# Exploring a nanobody interface with a PqqD family protein

The starting design is a nanobody modelled with its CDR3 loop running along a strand of its target, an Aquisalimonas PqqD family protein of the HPr-rel-A system. All structures and binding effects here are computed, and experiments might disagree.

Target sequence: MNYRVVPESMVTAWAGNRLLVFLRDEESTHLLSPEAGLSLSVLVERAGFPLGAGDVARAWPGGAPPPHQGELLQLLEGLARAGIIEQCPRH

Starting nanobody: QVQLVESGGGLVQAGDSLRLSCAASGRIFSIDLMAWFRQAPGKEREFVAAIEWDDDITYYADSVRGRFTISKDNAKNTVNLRMNSLKSEDTAIYYCAAIVADGGVINIDRPDEAYWGQGTQVTVSS

Folding the sequences together gives this model.
């Protein structure tokens, strides 16, 4: 399973190491854990190119290790359920 | 369920200080994070400051860092926002929020994931 951001009506702002995401179409605000916020930032830098959880882990920003891949999959799935990113089948 | 009551707002002059308080009651053991947001007329609600309930780690928006201090009083289950060096740009309704959901992605506009106070007005005249 791959994931990507869709370039559209989303506004982000950092609250310390947690990311706030406002979705204009839904008029909803989401607060992300540090790991979820970093996961989203990796996808944003790829401008809609789809990545799997392993790719997100390899591109993990900062000096800290990425979450375990099972945890990272749960974070990405949560972002997708919220409509912040979309799921893509692998080829 | 968590109930939140803000207090301490008022009319002050630029350069003054104010202290906001947010008293939490109900199922307070479920709180993960307490936060202050503010909203000026015609603007989107913006983050101000937050404190983690269990380990007291604090976070600040860039616009208030160095001027505002968030703290928690465990004996009273209250969260305080001390606001120093107030500017006219700080004029807003200030809202206290209790984030109760646990997870990586929390919708703070859902009533089962976060609770909100009614807000307290802060007005800073020049």
């Amino acid at each position: 399973m791959n994931y990507r951001v869709v370039p559209e009506s989303m506004v982000t702002a950092w609250a310390g190491n947690r990311l706030l995401v406002f979705l204009r179409d839904e008029e909803s605000t989401h607060l992300l854990s540090p790991e979820a916020g970093l996961s989203l930032s990796v996808l944003v830098e790829r401008a809609g190119f789809p990545l799997g959880a392993g790719d997100v882990a390899r591109a993990w920003p900062g000096g800290a290790p990425p979450p375990h891949q099972g945890e990272l999959l749960q974070l990405l799935e949560g972002l997708a359920r919220a409509g912040i990113i979309e799921q893509c089948p692998r080829h | 369920q968590v109930q939140l009551v803000e207090s301490g707002g008022g009319l002050v002059q630029a350069g003054d200080s104010l202290r906001l308080s947010c008293a939490a009651s109900g199922r307070i053991f479920s709180i993960d994070l307490m936060a202050w947001f503010r909203q000026a007329p015609g603007k989107e609600r913006e983050f101000v400051a937050a404190i983690e309930w269990d380990d007291d780690i604090t976070y600040y928006a860039d616009s208030v860092r160095g001027r505002f201090t968030i703290s928690k009083d465990n004996a009273k289950n209250t969260v305080n926002l001390r606001m120093n060096s107030l500017k006219s740009e700080d004029t807003a309704i200030y809202y206290c929020a209790a984030i109760v959901a646990d997870g990586g992605v929390i919708n703070i506009d859902r009533p089962d994931e976060a609770y909100w106070g009614q807000g307290t007005q802060v007005t800073v005249s020049s």

Numbering is sequential along each chain and follows no antibody scheme.

In CDR3, Gly104, Ile106 and Ile108 pair through backbone hydrogen bonds with target Ser33, Leu31 and Thr29, respectively, and Asp109 bonds to the Thr29 backbone. Binder Val105 nestles against target His30 and helical Gly78 and Leu79, while binder Asn107 also meets His30. In CDR1, Asp32 forms a salt bridge with target Arg18. Framework Phe37 and Phe47 cover target Leu20, with Phe47 also reaching Ala15, and CDR2's Tyr59 rests on target Gly16.

Every substitution is in the binder, and each variant is compared with the parent sequence, the best design so far.

## Variant 1

Problem: What does Val105→Phe + Asn107→Arg do in CDR3?

Solution: It is predicted to weaken binding greatly. Both original residues lie against target His30, and the variant has no reliable placement. Larger side chains may crowd this surface, though neither can be blamed individually.

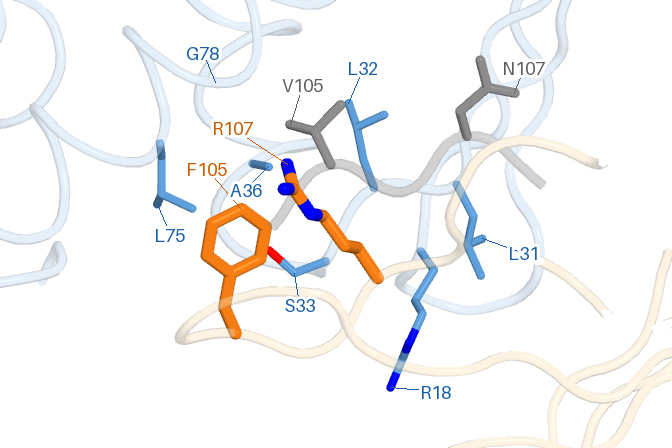
Val105→Phe + Asn107→Arg on the parent's pose near target Leu31, Leu32 and Gly78, with old side chains gray, new ones orange and target residues blue. Throughout, dashed lines are the polar contacts of just the one model drawn; the description keeps to bonds found in a majority of the models.

## Variant 2

Problem: How does Tyr59→Trp + Val105→His, spanning CDR2 and CDR3, fare?

Solution: This is a far poorer predicted binder, with no dependable binding mode. Tryptophan adds bulk beside target Gly16, and histidine brings a polar ring where valine meets target Leu79. Either could be disruptive.

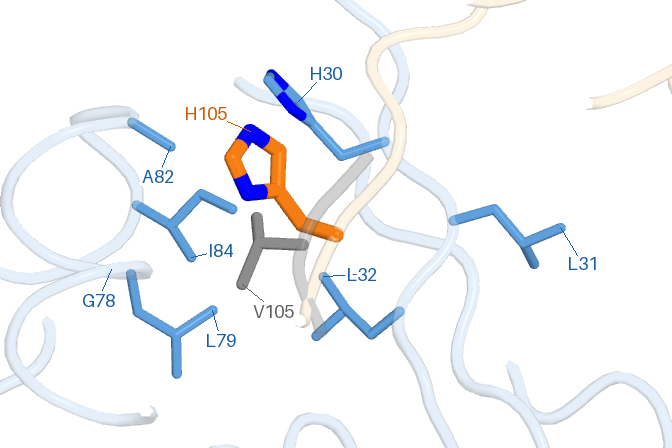
Val105→His with target His30, Gly78 and Leu79.

## Variant 3

Problem: What follows from Leu33→Phe + Ile99→Glu, in CDR1 and CDR3?

Solution: The modelled interaction gets much weaker. Both original residues only graze target Leu31, and the variant's position is uncertain. Such light contacts explain little, although extra bulk or charge near a leucine could be costly.

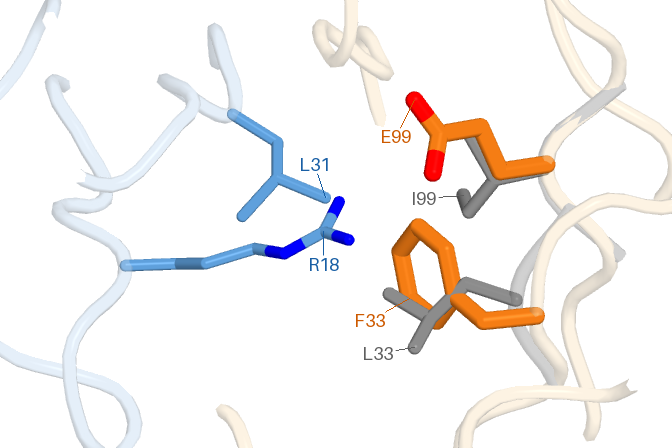
Leu33→Phe + Ile99→Glu on the parent's pose, with target Arg18 and Leu31.

## Variant 4

Problem: What is the effect of Gly103→Phe + Asp109→Arg in CDR3?

Solution: The pair is predicted to be tolerated, with little net change. Gly103 skims target Ser33, whereas phenylalanine lies against helical Gln74 and Arg81. Arg109 loses aspartate's hydrogen bond to target Thr29, and the binder shifts, drawing Phe47 off the target. Gains and losses may cancel, and the parent sequence stays.

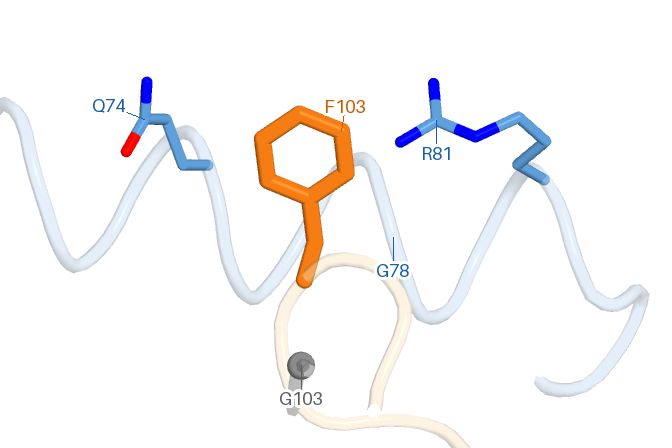
Gly103→Phe with target Gln74, Gly78 and Arg81.

## Variant 5

Problem: How does Asp32→Trp + Asp109→Tyr, in CDR1 and CDR3, affect binding?

Solution: It is predicted to be highly damaging. In a shifted complex, tryptophan spreads over target Arg18 and Leu31 through Ser33, and tyrosine leans on target Thr29. The Arg18 salt bridge and the aspartate's hydrogen bond to Thr29 disappear, and aromatic contact apparently cannot compensate.

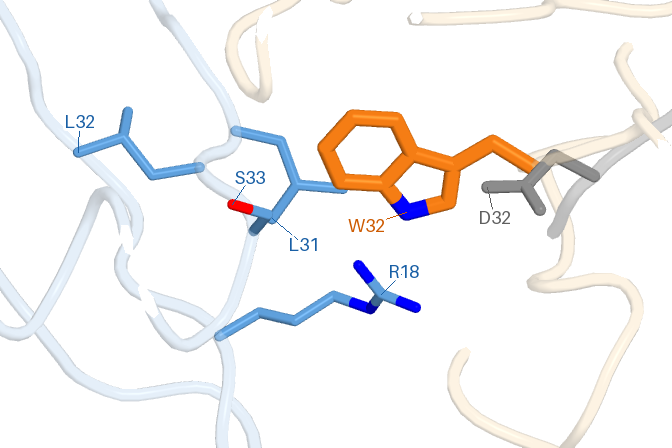
Asp32→Trp with target Arg18, Leu31, Leu32 and Ser33.

## Variant 6

Problem: What happens with Gly103→Pro + Ile108→Glu in CDR3?

Solution: Predicted binding weakens sharply, and no trustworthy arrangement emerges. Proline restricts the backbone near target Ser33, while glutamate puts charge where isoleucine lies against target Thr29. Either might upset the strand pairing.

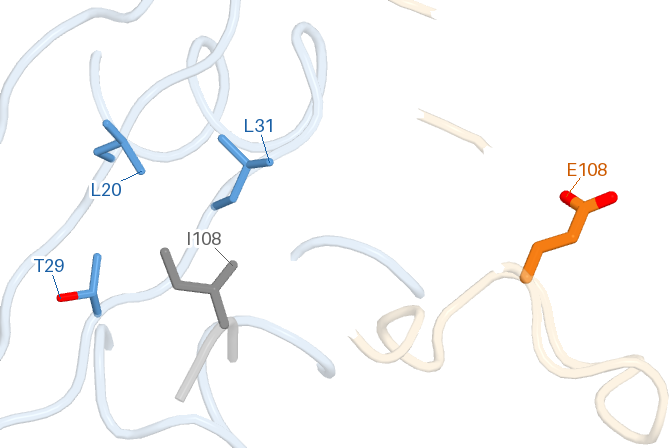
Ile108→Glu on the parent's pose, with target Leu20, Thr29 and Leu31.

## Variant 7

Problem: How does Tyr59→Gln + Ile106→Leu, in CDR2 and CDR3, compare?

Solution: It is a much poorer predicted binder. Glutamine trades tyrosine's contact with target Gly16 for a hydrogen bond to Asn17 and contact with Arg18. Leu106 keeps the backbone bond to target Leu31, but binder Val105 leaves target Gly78. Losing the aromatic ring or isoleucine's strand-favoring shape may matter.

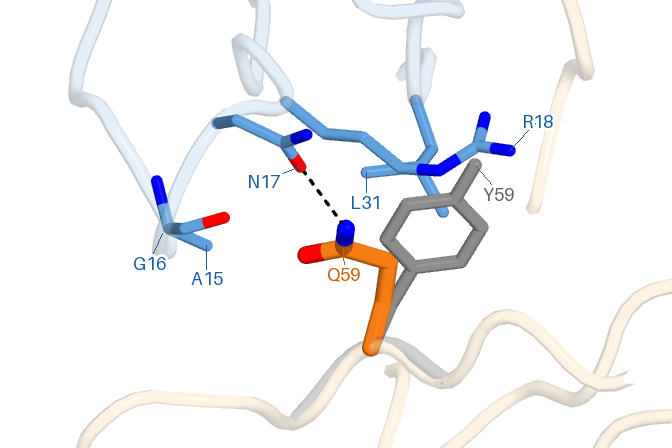
Tyr59→Gln, with the old binder overlaid on the new pose, near target Gly16, Asn17 and Arg18.

## Variant 8

Problem: What comes of Asn107→Leu + Asp112→Ala in CDR3?

Solution: The modelled interaction gets far weaker. Leucine touches target His30 as asparagine does, and position 112 makes no lasting contact either way. Binder Phe47 leaves the target while Leu33, Glu52 and Tyr59 gain contacts, so the large loss has no clear explanation.

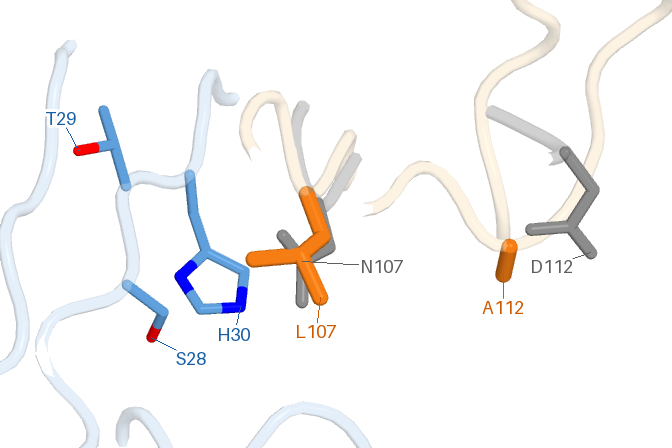
Asn107→Leu + Asp112→Ala with target Ser28, Thr29 and His30.

## Variant 9

Problem: What does Ile108→Leu + Asp112→Pro do in CDR3?

Solution: It is predicted to strengthen binding. Leu108 retains the backbone bond to target Thr29, but its side chain now meets target Leu31, a good hydrophobic match. Pro112, like aspartate, forms no persistent contact, though it may stiffen the loop.

The binder shifts: Leu33 and Tyr59 also close on target Leu31, and Glu52 meets target Arg18, while Phe47 disengages and Val105 leaves target Gly78. Similar shifts accompany weaker variants, so the movement alone cannot explain the gain. This becomes the parent sequence.

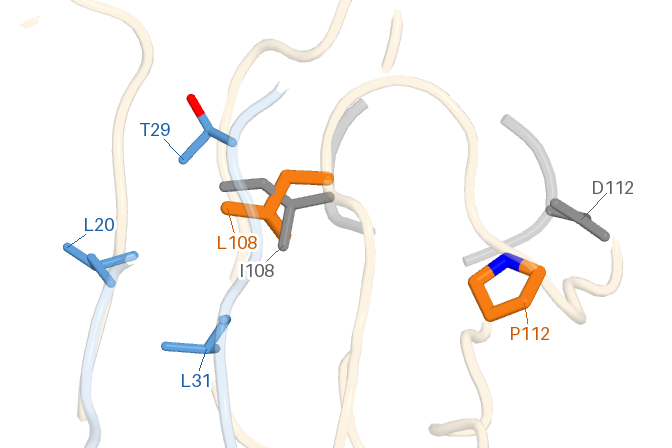
Ile108→Leu + Asp112→Pro with target Leu20, Thr29 and Leu31.

## Variant 10

Problem: How does Ala101→Ser + Glu113→Asn in CDR3 fare?

Solution: The pair is predicted to be advantageous. Neither position consistently touches the target before or after, but binder Arg110 gains a hydrogen bond to the backbone of target Glu26. The effect may be indirect, through loop shape or charge. Both substitutions carry forward.

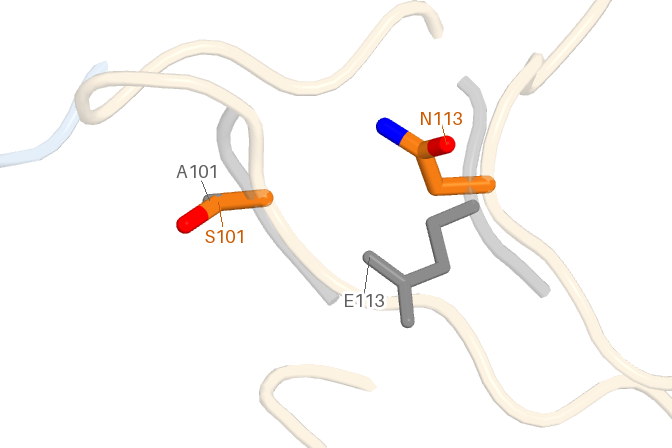
Ala101→Ser + Glu113→Asn, with no target residue near enough to draw.

## Variant 11

Problem: What follows from Glu52→Asp + Asp109→Arg, in CDR2 and CDR3?

Solution: Predicted binding weakens greatly. The shorter Asp52 keeps glutamate's salt bridge to target Arg18 but loses its snug contact there. Arg109 merely brushes target Glu26, Glu27 and Thr29, giving up the Thr29 hydrogen bond, and binder Arg110 releases Glu26. Nearby acidic residues apparently do not guarantee arginine a partner.

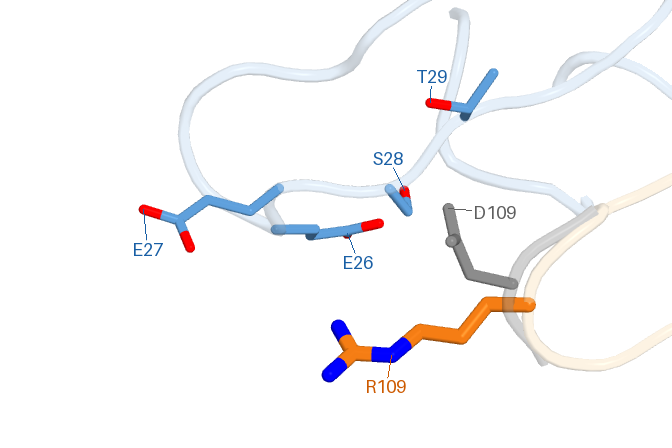
Asp109→Arg with target Glu26, Glu27 and Thr29.

## Variant 12

Problem: What about Glu52→Asp + Leu108→Ile, in the same loops?

Solution: This is a poorer predicted binder. Asp52 again keeps only the salt bridge to target Arg18. Leu108 in the parent sequence touches both target Thr29 and Leu31, whereas isoleucine reaches only Thr29. Reduced packing at either site could contribute, as could the loss of binder Arg110's hydrogen bond.

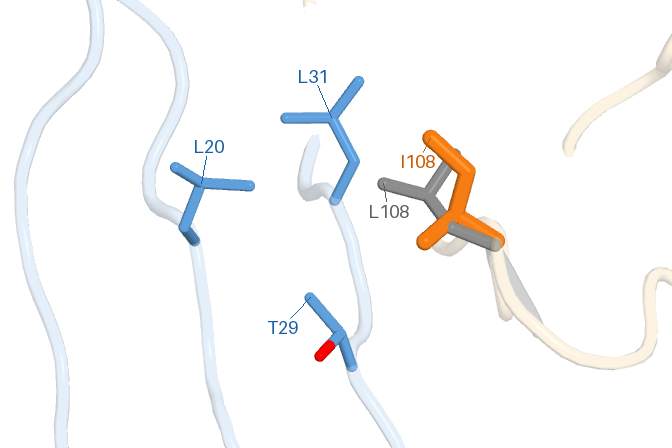
Leu108→Ile with target Leu20, Thr29 and Leu31.

## Variant 13

Problem: How does Leu33→Ile + Leu108→Gln, in CDR1 and CDR3, affect binding?

Solution: It is predicted to be severely damaging. The nanobody docks differently, with Ile33 against target Phe22 instead of Leu31. Polar Gln108 keeps neither leucine's packing nor its backbone bond to target Thr29. Replacing both leucines around target Leu31 plausibly dismantles a hydrophobic anchor.

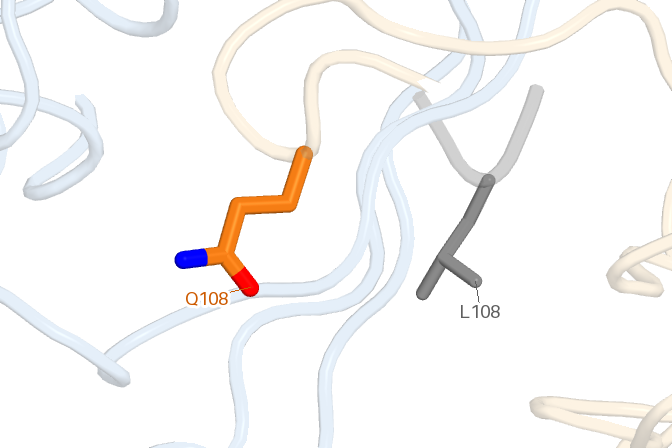
Leu108→Gln, with the old binder overlaid on the new pose and no target residue close enough to show.

## Variant 14

Problem: What is the effect of Val105→Tyr + Ile106→Val in CDR3?

Solution: The modelled interaction gets much weaker. Val105 now sits among target His30, Leu32 and Leu79. Tyrosine keeps only Leu32 and adds Ala82, suggesting that its ring fits poorly. Val106 preserves the backbone bond to target Leu31, but the parent's salt bridge from binder Asp102 to target Arg81 disappears.

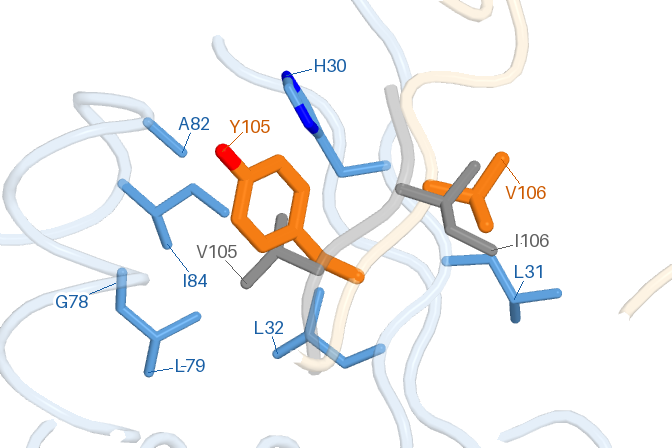
Val105→Tyr + Ile106→Val with target His30, Leu32, Leu79 and Ala82.

## Variant 15

Problem: What happens with Ser101→Ala + Asp102→Tyr in CDR3?

Solution: It is predicted to weaken binding. Tyrosine lies along target Arg81 and hydrogen-bonds to it, but cannot reproduce aspartate's charge pairing. That may explain the loss, although restoring Ala101 could also matter, even without direct contact.

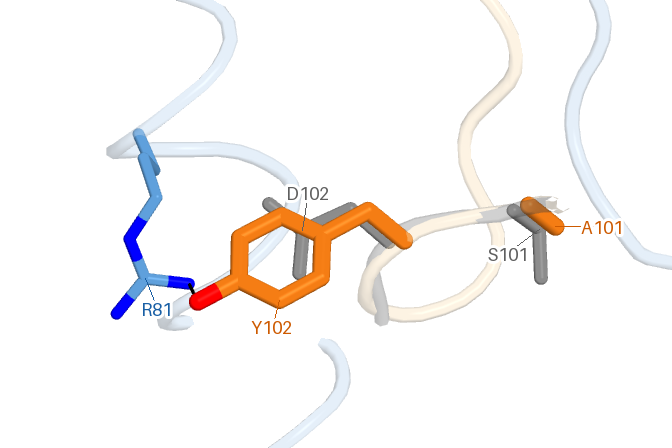
Ser101→Ala + Asp102→Tyr with target Arg81.

## Variant 16

Problem: How does Asp55→Gly + Ile57→Asn in CDR2 compare?

Solution: This is a better predicted binder. Neither original residue holds a contact, nor does glycine, while asparagine lightly touches target Ala15 and Asn17. Binder Asp32 regains its salt bridge to target Arg18, although Glu52 fits less closely there and Arg110 releases target Glu26. Glycine may ease a turn, and asparagine may suit an exposed edge. This becomes the parent sequence.

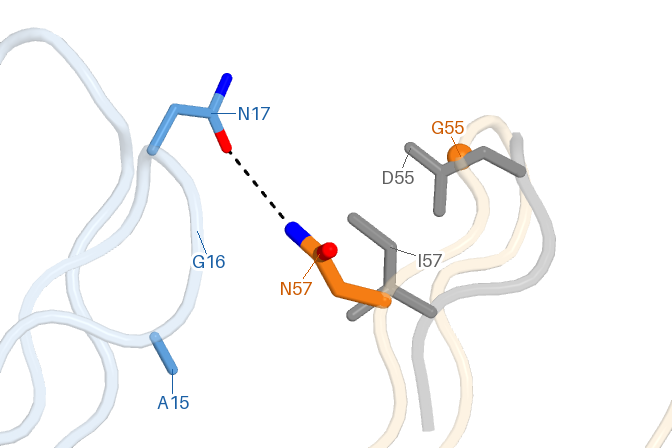
Asp55→Gly + Ile57→Asn with target Ala15, Gly16 and Asn17.

## Variant 17

Problem: What comes of Asn57→Thr + Leu108→Ile, in CDR2 and CDR3?

Solution: Predicted binding weakens. Threonine loses asparagine's faint contacts with target Ala15 and Asn17. Isoleucine keeps the backbone bond to target Thr29, but its side chain touches only Leu31. Leucine seems better shaped to span both, though that substitution is never tested alone.

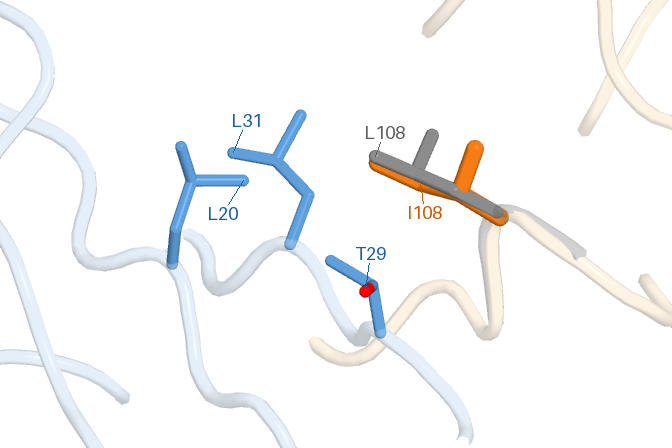
Leu108→Ile with target Leu20, Thr29 and Leu31.

## Variant 18

Problem: What does Tyr59→Leu + Val105→Thr do, in CDR2 and CDR3?

Solution: It is predicted to be very damaging. Leu59 keeps tyrosine's contact with target Leu31 but swaps Ala15 for Leu20. Threonine retains target Leu32 while losing His30 and Leu79. Since threonine is about valine's size, its hydroxyl may be unwelcome here, though the missing aromatic ring could contribute.

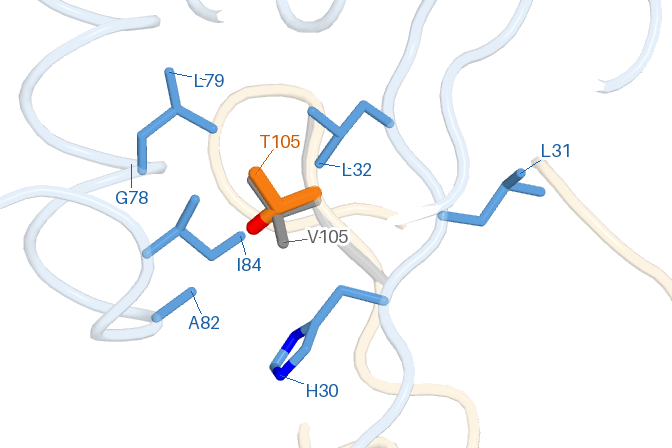
Val105→Thr with target His30, Leu32 and Leu79.

## What the predictions favor

The best design is variant 16, carrying Asp55→Gly + Ile57→Asn + Ala101→Ser + Ile108→Leu + Asp112→Pro + Glu113→Asn. It is a far better predicted binder than the starting nanobody, and its interface is modelled with confidence.

Final nanobody: QVQLVESGGGLVQAGDSLRLSCAASGRIFSIDLMAWFRQAPGKEREFVAAIEWDGDNTYYADSVRGRFTISKDNAKNTVNLRMNSLKSEDTAIYYCAAIVSDGGVINLDRPPNAYWGQGTQVTVSS

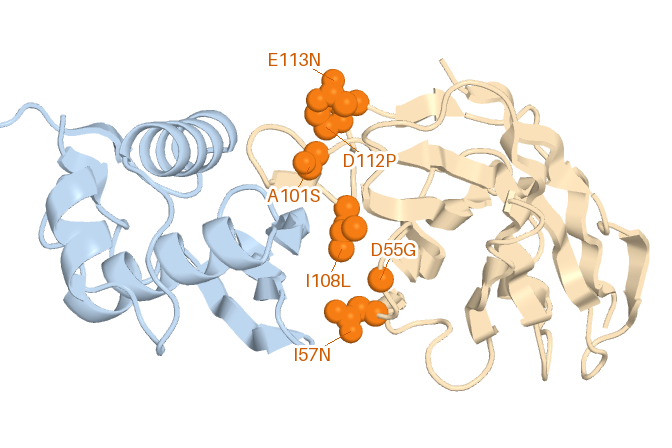
The final complex, with the target pale blue, the binder pale orange and side chains that differ from the start as orange spheres.

The predictions favor a CDR3 whose positions 104, 106 and 108 pair with the target backbone at Ser33, Leu31 and Thr29, with Asp109 adding a hydrogen bond to Thr29. Target Leu31 is best surrounded by hydrophobic side chains, here binder Leu33, Tyr59 and Leu108. Compact, nonpolar Val105 suits target His30, Leu32 and Leu79, with Asn107 alongside His30. The target's arginines favor acidic partners: binder Asp32 and Glu52 for Arg18, and Asp102 for Arg81.

Because substitutions come in pairs, individual preferences remain inferences. Still, the predictions argue against bulky or polar residues at binder position 105, polar or charged ones at 108, replacing Tyr59, and trading salt bridges for aromatic contact.